# Tuning a nanobody against a response regulator domain, one mutant at a time

## How the starting design sits

The target is a response regulatory domain-containing protein from Aestuariivirga. Domains of this family act as receivers in bacterial two-component signalling.

Target sequence: MEKRLRSARVELLDQCLVVEDDSIIRLDLEQTLKGFGLKHVHGASTLEAAAEIISSSPIRFAVLDYNIGPSNTVAMAEALVASGVPALFLTAYGTSVELPESLSRMQVLAKPFSSELLAEAMLKELGRLSPPAEPDVCDGGCCV

The binder is a nanobody, a single antibody domain that reaches its target mainly through three loops, CDR1 to CDR3.

Starting design: EVQLVESGGGLVQAGGSLRLSCVASGIISPNSRMAWYRQPPGNERDWVATILGGYSASADSVKGRFTVSRDNAKNTLYLQMNSLEPEDTATYYCWDNRQGIWGQGTLVTVSS

Co-folded model of the target and the binder:
């Protein structure tokens, strides 16, 4: 039997993951997302650090740099989306992105981008997923 | 206790305009994510547009025709719908993320 906790609903949107290996870009992204009203923005510079954050925190949205070190974030994005966590990719200018069908509709933003473009991409990705459950459903950890 | 009440729906001819309103009966955070969804007859509920703070986005199918806005002083979310098409026929629902609540819906019918 689920409990409804009104104050806990506000915190669901606040749990965001940023995966970006450039520390200056990562800090800028964290500050921009906090400026949107998100309170808990977790930054990771490696896939390993990001995986630890995902396993230990109720992440509700992810901003993923497509390339990270010698690898990319495609598998991580697939796992997040399969678990119901919306995500978007960031790409370097001029980079082609090859995505599997499961991610074919995911938002991809080329760097550099404005705060407005980031917010629009985020809101589109959140909206693209199925509508939230009926009004009695938020139990402190599941609504976006 | 907060409730959302949509209004402004009705019958309109293709090419016409409507403005939907969603009034909250209690205090809604100005930073809460609010959205419009629609449910066409016999189909699932689809996302239409969302507003969060000063930012907004809309589905590609309504881009350029529908505009979401809000008036925090009046606790009201708006959807301005222009250049309406028969495919826009649906029940339109207002949603507030912070409270996890839906309105009861307002029917929009677009005739050819």
């Amino acid at each position: 039997m689920e409990k409804r906790l009104r104050s806990a609903r506000v915190e669901l949107l606040d749990q965001c993951l940023v995966v970006e290996d450039d520390s200056i870009i990562r800090l800028d992204l964290e500050q921009t997302l906090k400026g949107f009203g998100l309170k808990h923005v977790h930054g990771a510079s490696t896939l390993e650090a990001a995986a630890e954050i995902i396993s230990s925190s109720p992440i509700r949205f992810a901003v993923l740099d497509y390339n990270i070190g010698p690898s990319n974030t495609v598998a991580m994005a697939e796992a997040l989306v399969a678990s119901g966590v919306p995500a978007l990719f960031l790409t370097a200018y001029g980079t082609s992105v090859e995505l599997p069908e499961s991610l074919s509709r995911m938002q991809v933003l080329a760097k550099p981008f404005s705060s407005e473009l980031l917010a629009e991409a985020m809101l589109k990705e959140l909206g693209r997923l199925s509508p939230p459950a009926e009004p009695d459903v938020c139990d402190g950890g599941c609504c976006v | 206790e907060v409730q959302l009440v949509e209004s402004g729906g009705g019958l309109v001819q293709a090419g016409g305009s409507l403005r939907l309103s969603c009034v909250a009966s209690g205090i809604i955070s100005p930073n809460s994510r609010m959205a419009w969804y629609r449910q066409p007859p016999g189909n699932e509920r689809d996302w239409v547009a969302t507003i969060l703070g000063g930012y907004s986005a809309s589905a590609d199918s309504v881009k350029g025709r529908f505009t979401v806005s809000r008036d925090n002083a009046k606790n009201t979310l708006y959807l301005q719908m222009n250049s309406l098409e028969p495919e826009d026929t649906a029940t339109y629902y207002c949603w507030d993320n912070r409270q996890g609540i839906w309105g009861q819906g307002t029917l929009v019918t677009v005739s050819s």

Residues are numbered straight along each chain, not by an antibody scheme. Nobody has measured binding here: the structures and the outcomes alike are what a structure prediction model computes.

In the starting pose, the binder's CDR2 lies on a helical patch of the target. Y55 rests against F36, E116 and A119, L52 against L123, and A57 against E120 and L123. From CDR1, R33 lies along L126. The framework does a lot of work too: Y37 and W102 cover the target's proline-rich stretch around P131 and P132, where CDR3's W95 joins them, and W47 covers L123, K124 and G127. R98 in CDR3 touches V10. At the edges, R45 pairs with E134 and D60 with K124, opposite charges in both cases.

## The CDR2 patch and its CDR3 neighbors

The first mutant carries L52T, A57L and W95M. In the parent sequence L52 packs against L123, A57 sits on E120 and L123, and W95 covers P132. By the model, this mutant is much less likely to bind, so the parent sequence stays as it is. The prediction no longer settles on a trustworthy pose, which leaves no new contacts to read. One plausible factor is that threonine offers L123 less greasy surface than leucine does, but with three mutations together the blame can't be assigned.

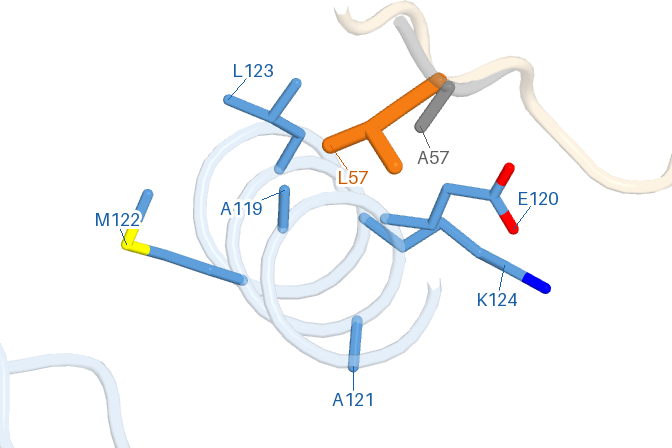
Close-up of A57L, laid onto the earlier design's pose, with the old side chain gray, the new one orange and target residues including E120, L123 and K124 blue. Dashes in these pictures mark polar contacts in a single prediction; the text goes by what most predictions agree on, which may be fewer bonds.

Next comes Y55M, a single mutation in CDR2. Y55 is the residue lying against F36, E116 and A119. The modelled interaction gets much weaker, and the parent sequence is kept. Again the model can't place the binder with confidence. Since this is the only change, the loss belongs to it: methionine is greasy but has neither the aromatic ring nor the hydroxyl of tyrosine, and this mixed patch of ring, acid and alanine probably suits tyrosine better.

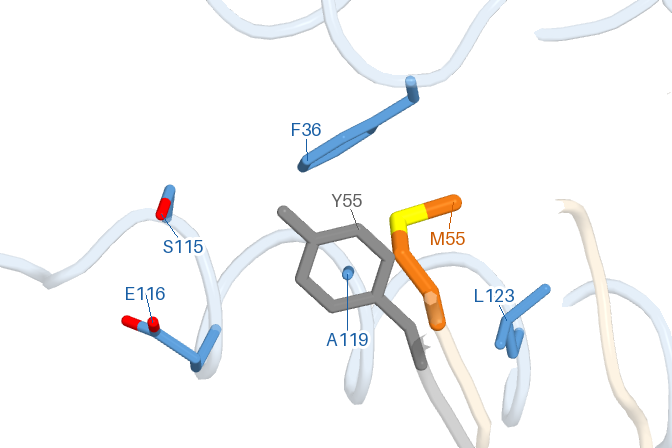
Close-up of Y55M, with target residues F36, S115, E116, A119 and L123 drawn.

The following mutant pairs S56L in CDR2 with N97I in CDR3. Both old residues are polar and make only light contact, S56 with E120 and L123, N97 with R9 and L13. The pair is much less likely to bind, by the model, and neither mutation is carried forward. No reliable pose comes out, so the contacts can't say why. Leucine is a good deal bulkier than serine and may fit poorly at 56, but the two changes are not separated here.

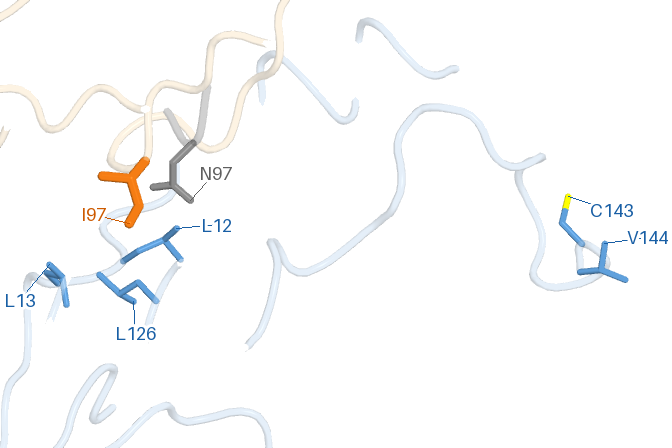
Close-up of N97I, with target residues L12, L13, L126, C143 and V144 drawn.

## The CDR3 loop and the edge of CDR2

G100T changes a CDR3 glycine that lightly touches R9 and P135. This mutant is about as likely to bind as the parent sequence, by the model, and the parent is retained. T100 holds no steady contact with the target, and Y37 loses its packing on P131. The glycine contributed little contact to begin with, which may be why the swap matters so little.

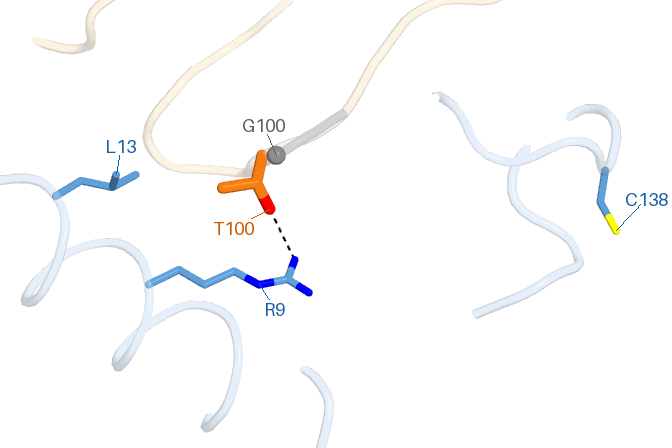
Close-up of G100T, with target residues R9, L13 and C138 drawn.

S56A returns to the CDR2 serine that brushes E120 and L123, this time as a lone mutation. The prediction hardly moves, and the parent sequence doesn't change. A56 still grazes L123, while over in CDR3 N97 picks up a hydrogen bond to D14. Losing the serine hydroxyl costs nothing visible, so it is probably not doing important work.

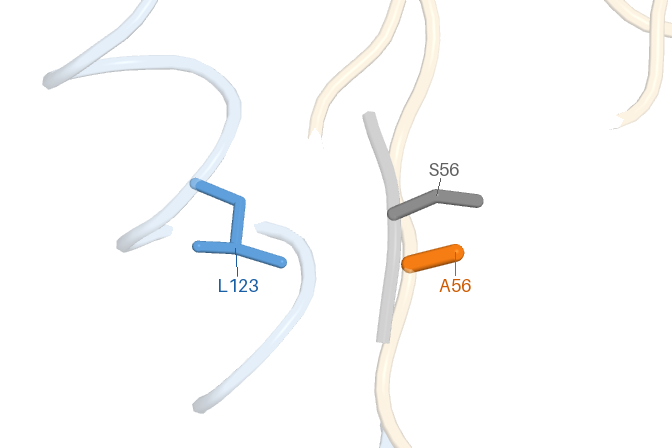
Close-up of S56A, with target residue L123 drawn.

N97F is another single mutation, at the CDR3 asparagine that lightly touches R9 and L13. By the model this mutant is more likely to bind, and F97 becomes part of the parent sequence. The new ring packs on P132. Around it, R33 moves its packing from L126 to L13, and R98 lets go of V10. An aromatic side chain likely suits a proline surface better than a polar asparagine does.

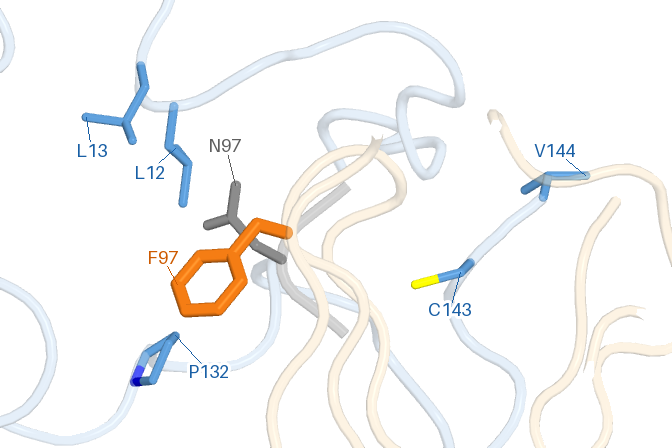
Close-up of N97F, with target residues including L12, L13 and P132 drawn.

## CDR1, the CDR2 floor and the far end of CDR3

Now R33I in CDR1 is combined with S58Y in CDR2. In the current parent, R33 lies along L13, and S58 only grazes K124. The modelled interaction gets stronger, and both mutations are carried forward. I33 packs on L13 and also reaches L123, while Y58 does no more than graze K124, as the serine did. Elsewhere L52 gains F36, A57 gains K124, and Y37 makes a side-chain hydrogen bond to the backbone of G127 while losing P132; W47 gives up L123. An uncharged, greasy isoleucine should be more at home among leucines than arginine, though the pair isn't split to prove it.

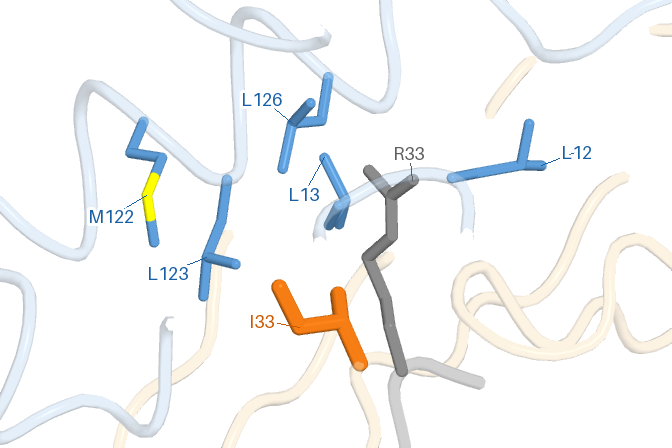
Close-up of R33I, with target residues including L13, L123 and L126 drawn.

The next mutant has T50I, Y55S and F97W. T50 packs on L123, Y55 on F36, E116 and A119, and F97, in the updated pose, on L126. This one is less likely to bind, by the model, and the parent sequence stands. I50 covers L123 and L126, and W97 spreads over L12, L13, L126 and P131, yet S55 merely brushes A119 and L123. The small serine can't replace the tyrosine's aromatic surface, which may outweigh the gains, although the mutations are only seen together.

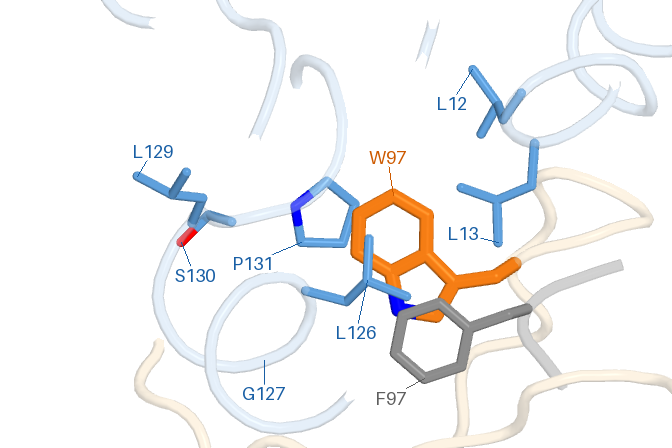
Close-up of F97W, with target residues including L12, L13, L126 and P131 drawn.

Y55W comes with S56M. Before the change, Y55 makes its usual contacts with F36, E116 and A119, and S56 brushes E120 and L123. The modelled interaction gets weaker, and neither mutation is kept. W55 holds all the old contacts and adds S115, and M56 still grazes L123. Farther off, W95 loses L12 and R98 loses a salt bridge with E11. The contacts at 55 and 56 don't explain the drop; the losses in CDR3 may contribute.

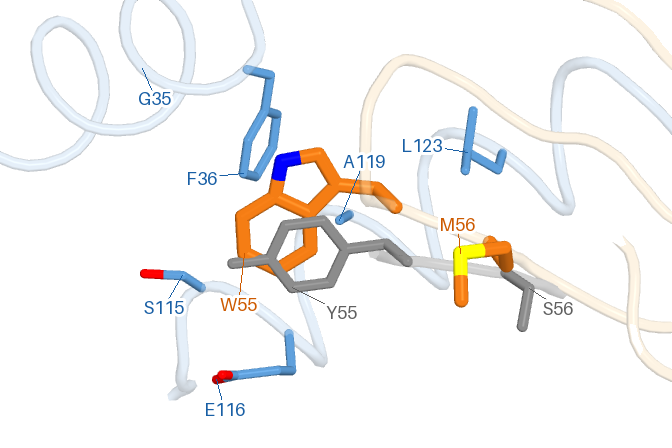
Close-up of Y55W and S56M, with target residues including F36, S115, E116 and A119 drawn.

I51L is a lone mutation in CDR2, where I51 just reaches L123. The mutant is predicted to bind about as well as the parent, which remains in place. L51 makes no steady contact with the target. Isoleucine and leucine are similar in size and greasiness, so a flat result is unsurprising.

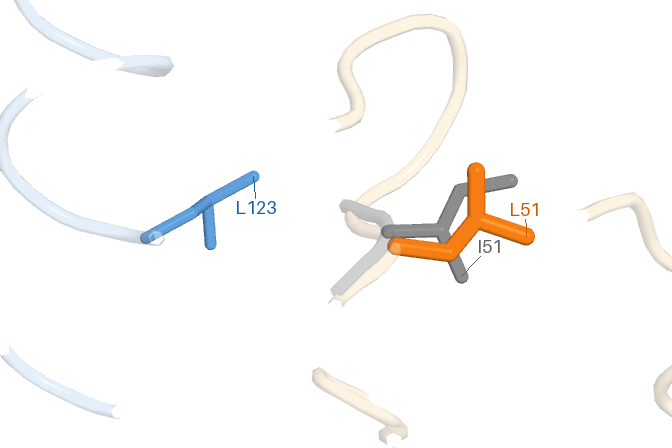
Close-up of I51L, with target residue L123 drawn.

T50S, G53Q and S56T arrive together in CDR2. T50 packs on L123, G53 has no steady contact, and S56 brushes E120 and L123. By the model this mutant is more likely to bind, and all three mutations enter the parent sequence. S50 still packs on L123 and T56 touches what S56 touched, but Q53 now makes a side-chain hydrogen bond to the backbone of G35. N31 in CDR1 also packs on G37, while A57 drops K124. The polar glutamine, able to form a bond that glycine's missing side chain can't, is a reasonable candidate for the gain, but the three changes can't be told apart.

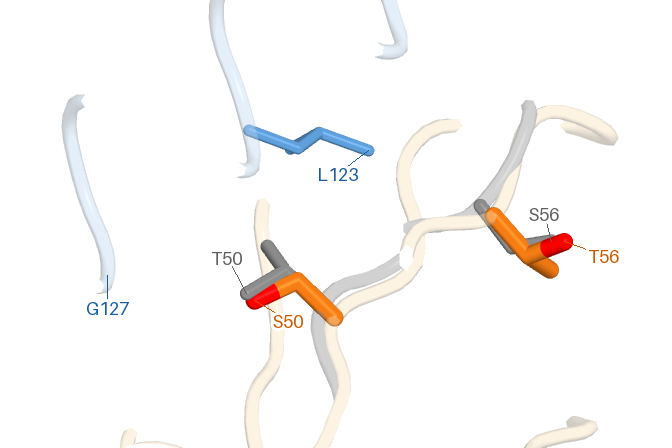
Close-up of T50S and S56T, with target residues L123 and G127 drawn.

## From CDR1 across CDR2

S29D, I33F and L52R span two loops. S29 has no steady contact, I33 packs on L13 and L123, and L52 on F36 and L123. The mutant is much less likely to bind, by the model, so the parent sequence is untouched. No dependable pose remains. Putting a charged arginine where leucine meets greasy F36 and L123 is a likely problem, though the other two mutations may share in it.

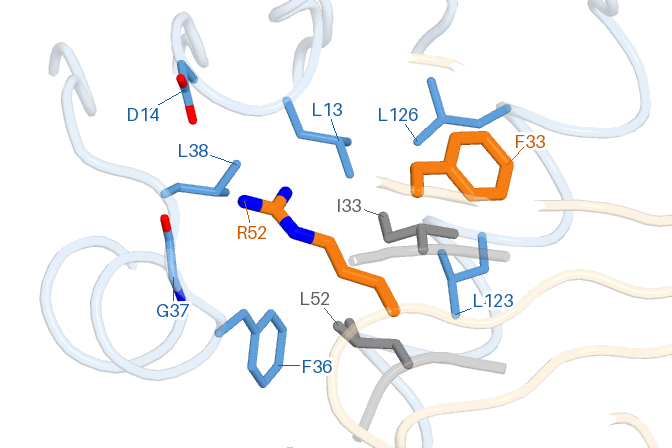
Close-up of L52R and I33F, with target residues including L13, F36, L123 and L126 drawn.

Then S50F, T56M and A57K. S50 packs on L123, T56 brushes E120 and L123, and A57 packs on both of those. The modelled interaction becomes far weaker, and the parent is kept. Here there is a pose to read, but it has shifted. F50 packs on E120 and L123, K57 forms a salt bridge with E120, and M56 has no steady contact. I33 gains F36 and A119, and Y37 bonds to the backbone of L123, while N31 loses G37, Y37 loses P131 and W47 loses G127. Phenylalanine is much larger than serine and may help force the shift; the new charge pair evidently doesn't make up for it.

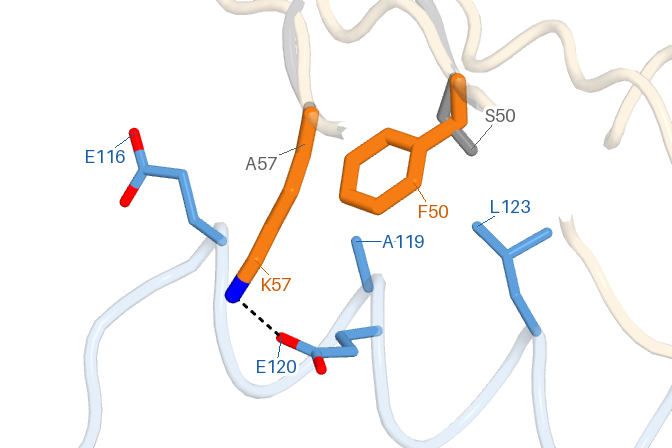
Close-up of S50F and A57K, the old binder laid onto the new pose, with target residues E116, A119, E120 and L123 drawn.

S50P, L52Q and A57G change the same stretch of CDR2, where S50 packs on L123, L52 on F36 and L123, and A57 on E120 and L123. The mutant is much less likely to bind, by the model, and the parent sequence holds. Once more no pose can be trusted. Polar glutamine is a poor match for the greasy pair under L52, which may be part of the story, but the mutations aren't separated.

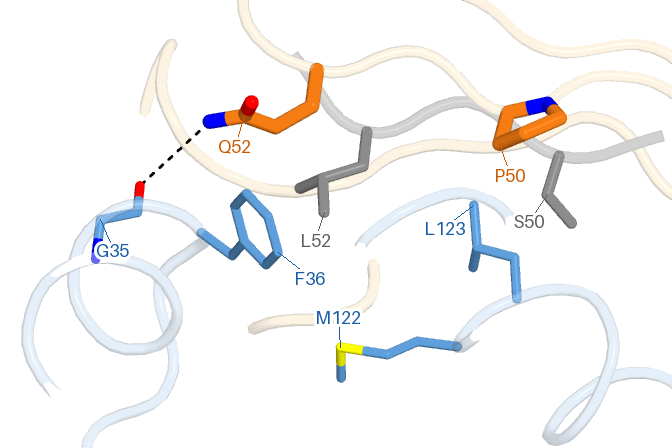
Close-up of L52Q and S50P, with target residues G35, F36, M122 and L123 drawn.

Y58L alters the CDR2 tyrosine that grazes K124. The predicted binding is essentially level with the parent, which is retained. L58 grazes K124 just the same. On the proline stretch, Y37 and W95 lose P131, and W102 trades P131 for P132. With so little contact at 58, the kind of side chain there probably matters little.

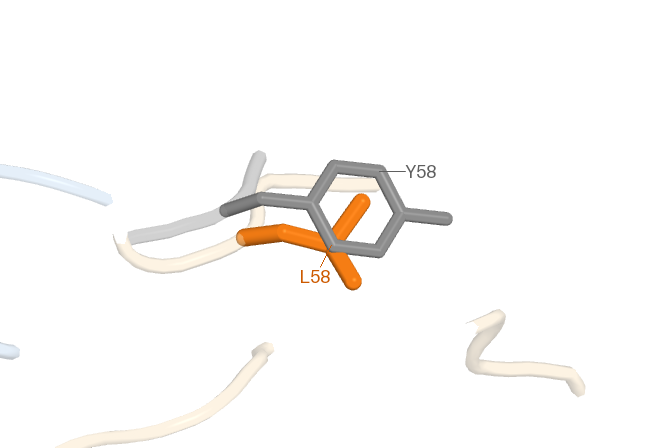
Close-up of Y58L, with no target residue close enough to be drawn.

## The finished interface

The best design is therefore the parent sequence carrying R33I, T50S, G53Q, S56T, S58Y and N97F. By the model it is much more likely to bind than the starting design, and its pose is a confident one. I33 covers L13 and L123, F97 covers L126, and Q53 holds the backbone of G35. The opening salt bridges from R45 and D60 no longer feature; K63 pairs with E120 instead, with the like charge of K124 close by.

Final design: EVQLVESGGGLVQAGGSLRLSCVASGIISPNSIMAWYRQPPGNERDWVASILQGYTAYADSVKGRFTVSRDNAKNTLYLQMNSLEPEDTATYYCWDFRQGIWGQGTLVTVSS

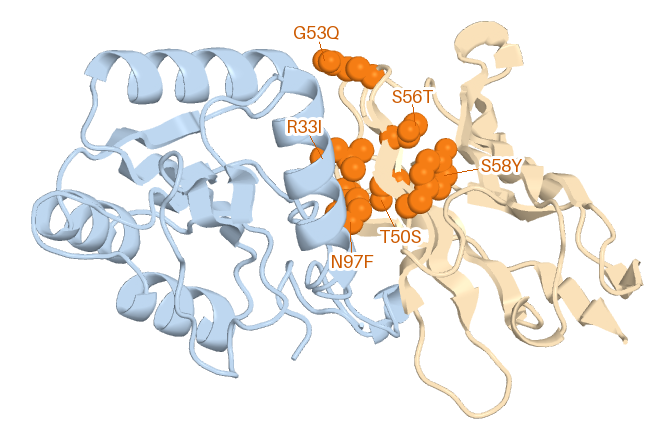
The whole final complex, target pale blue and binder pale orange, with the side chains that differ from the start shown as orange spheres.

## What this target wants from a binder

The predictions favor a greasy core with polar contacts around it. Y55 is the clearest anchor: methionine alone is heavily penalized, and serine and tryptophan appear only in weaker mutants. Keep leucine at 52, facing F36 and L123; threonine, arginine and glutamine all occur in mutants that fail badly, though always in company.

Positions 50, 56 and 57 favor small side chains. Serine or threonine serves at 50 and 56, alanine is also tolerated at 56, and alanine is the safe choice at 57. Larger replacements there come only in losing combinations, as do proline at 50 and glycine at 57.

At 97, phenylalanine has the best support, having been tested alone. Isoleucine at 33 and glutamine at 53 look useful, but each arrived with other mutations. Positions 51, 58 and 100 appear forgiving of the swaps tried. Y37, W47 and W102 were never varied, yet they keep covering the target's K124, G127 and proline stretch, so they are sensible to leave alone.

Avoid placing charge against F36 and L123, and don't count on a new salt bridge to E120 to rescue a displaced CDR2.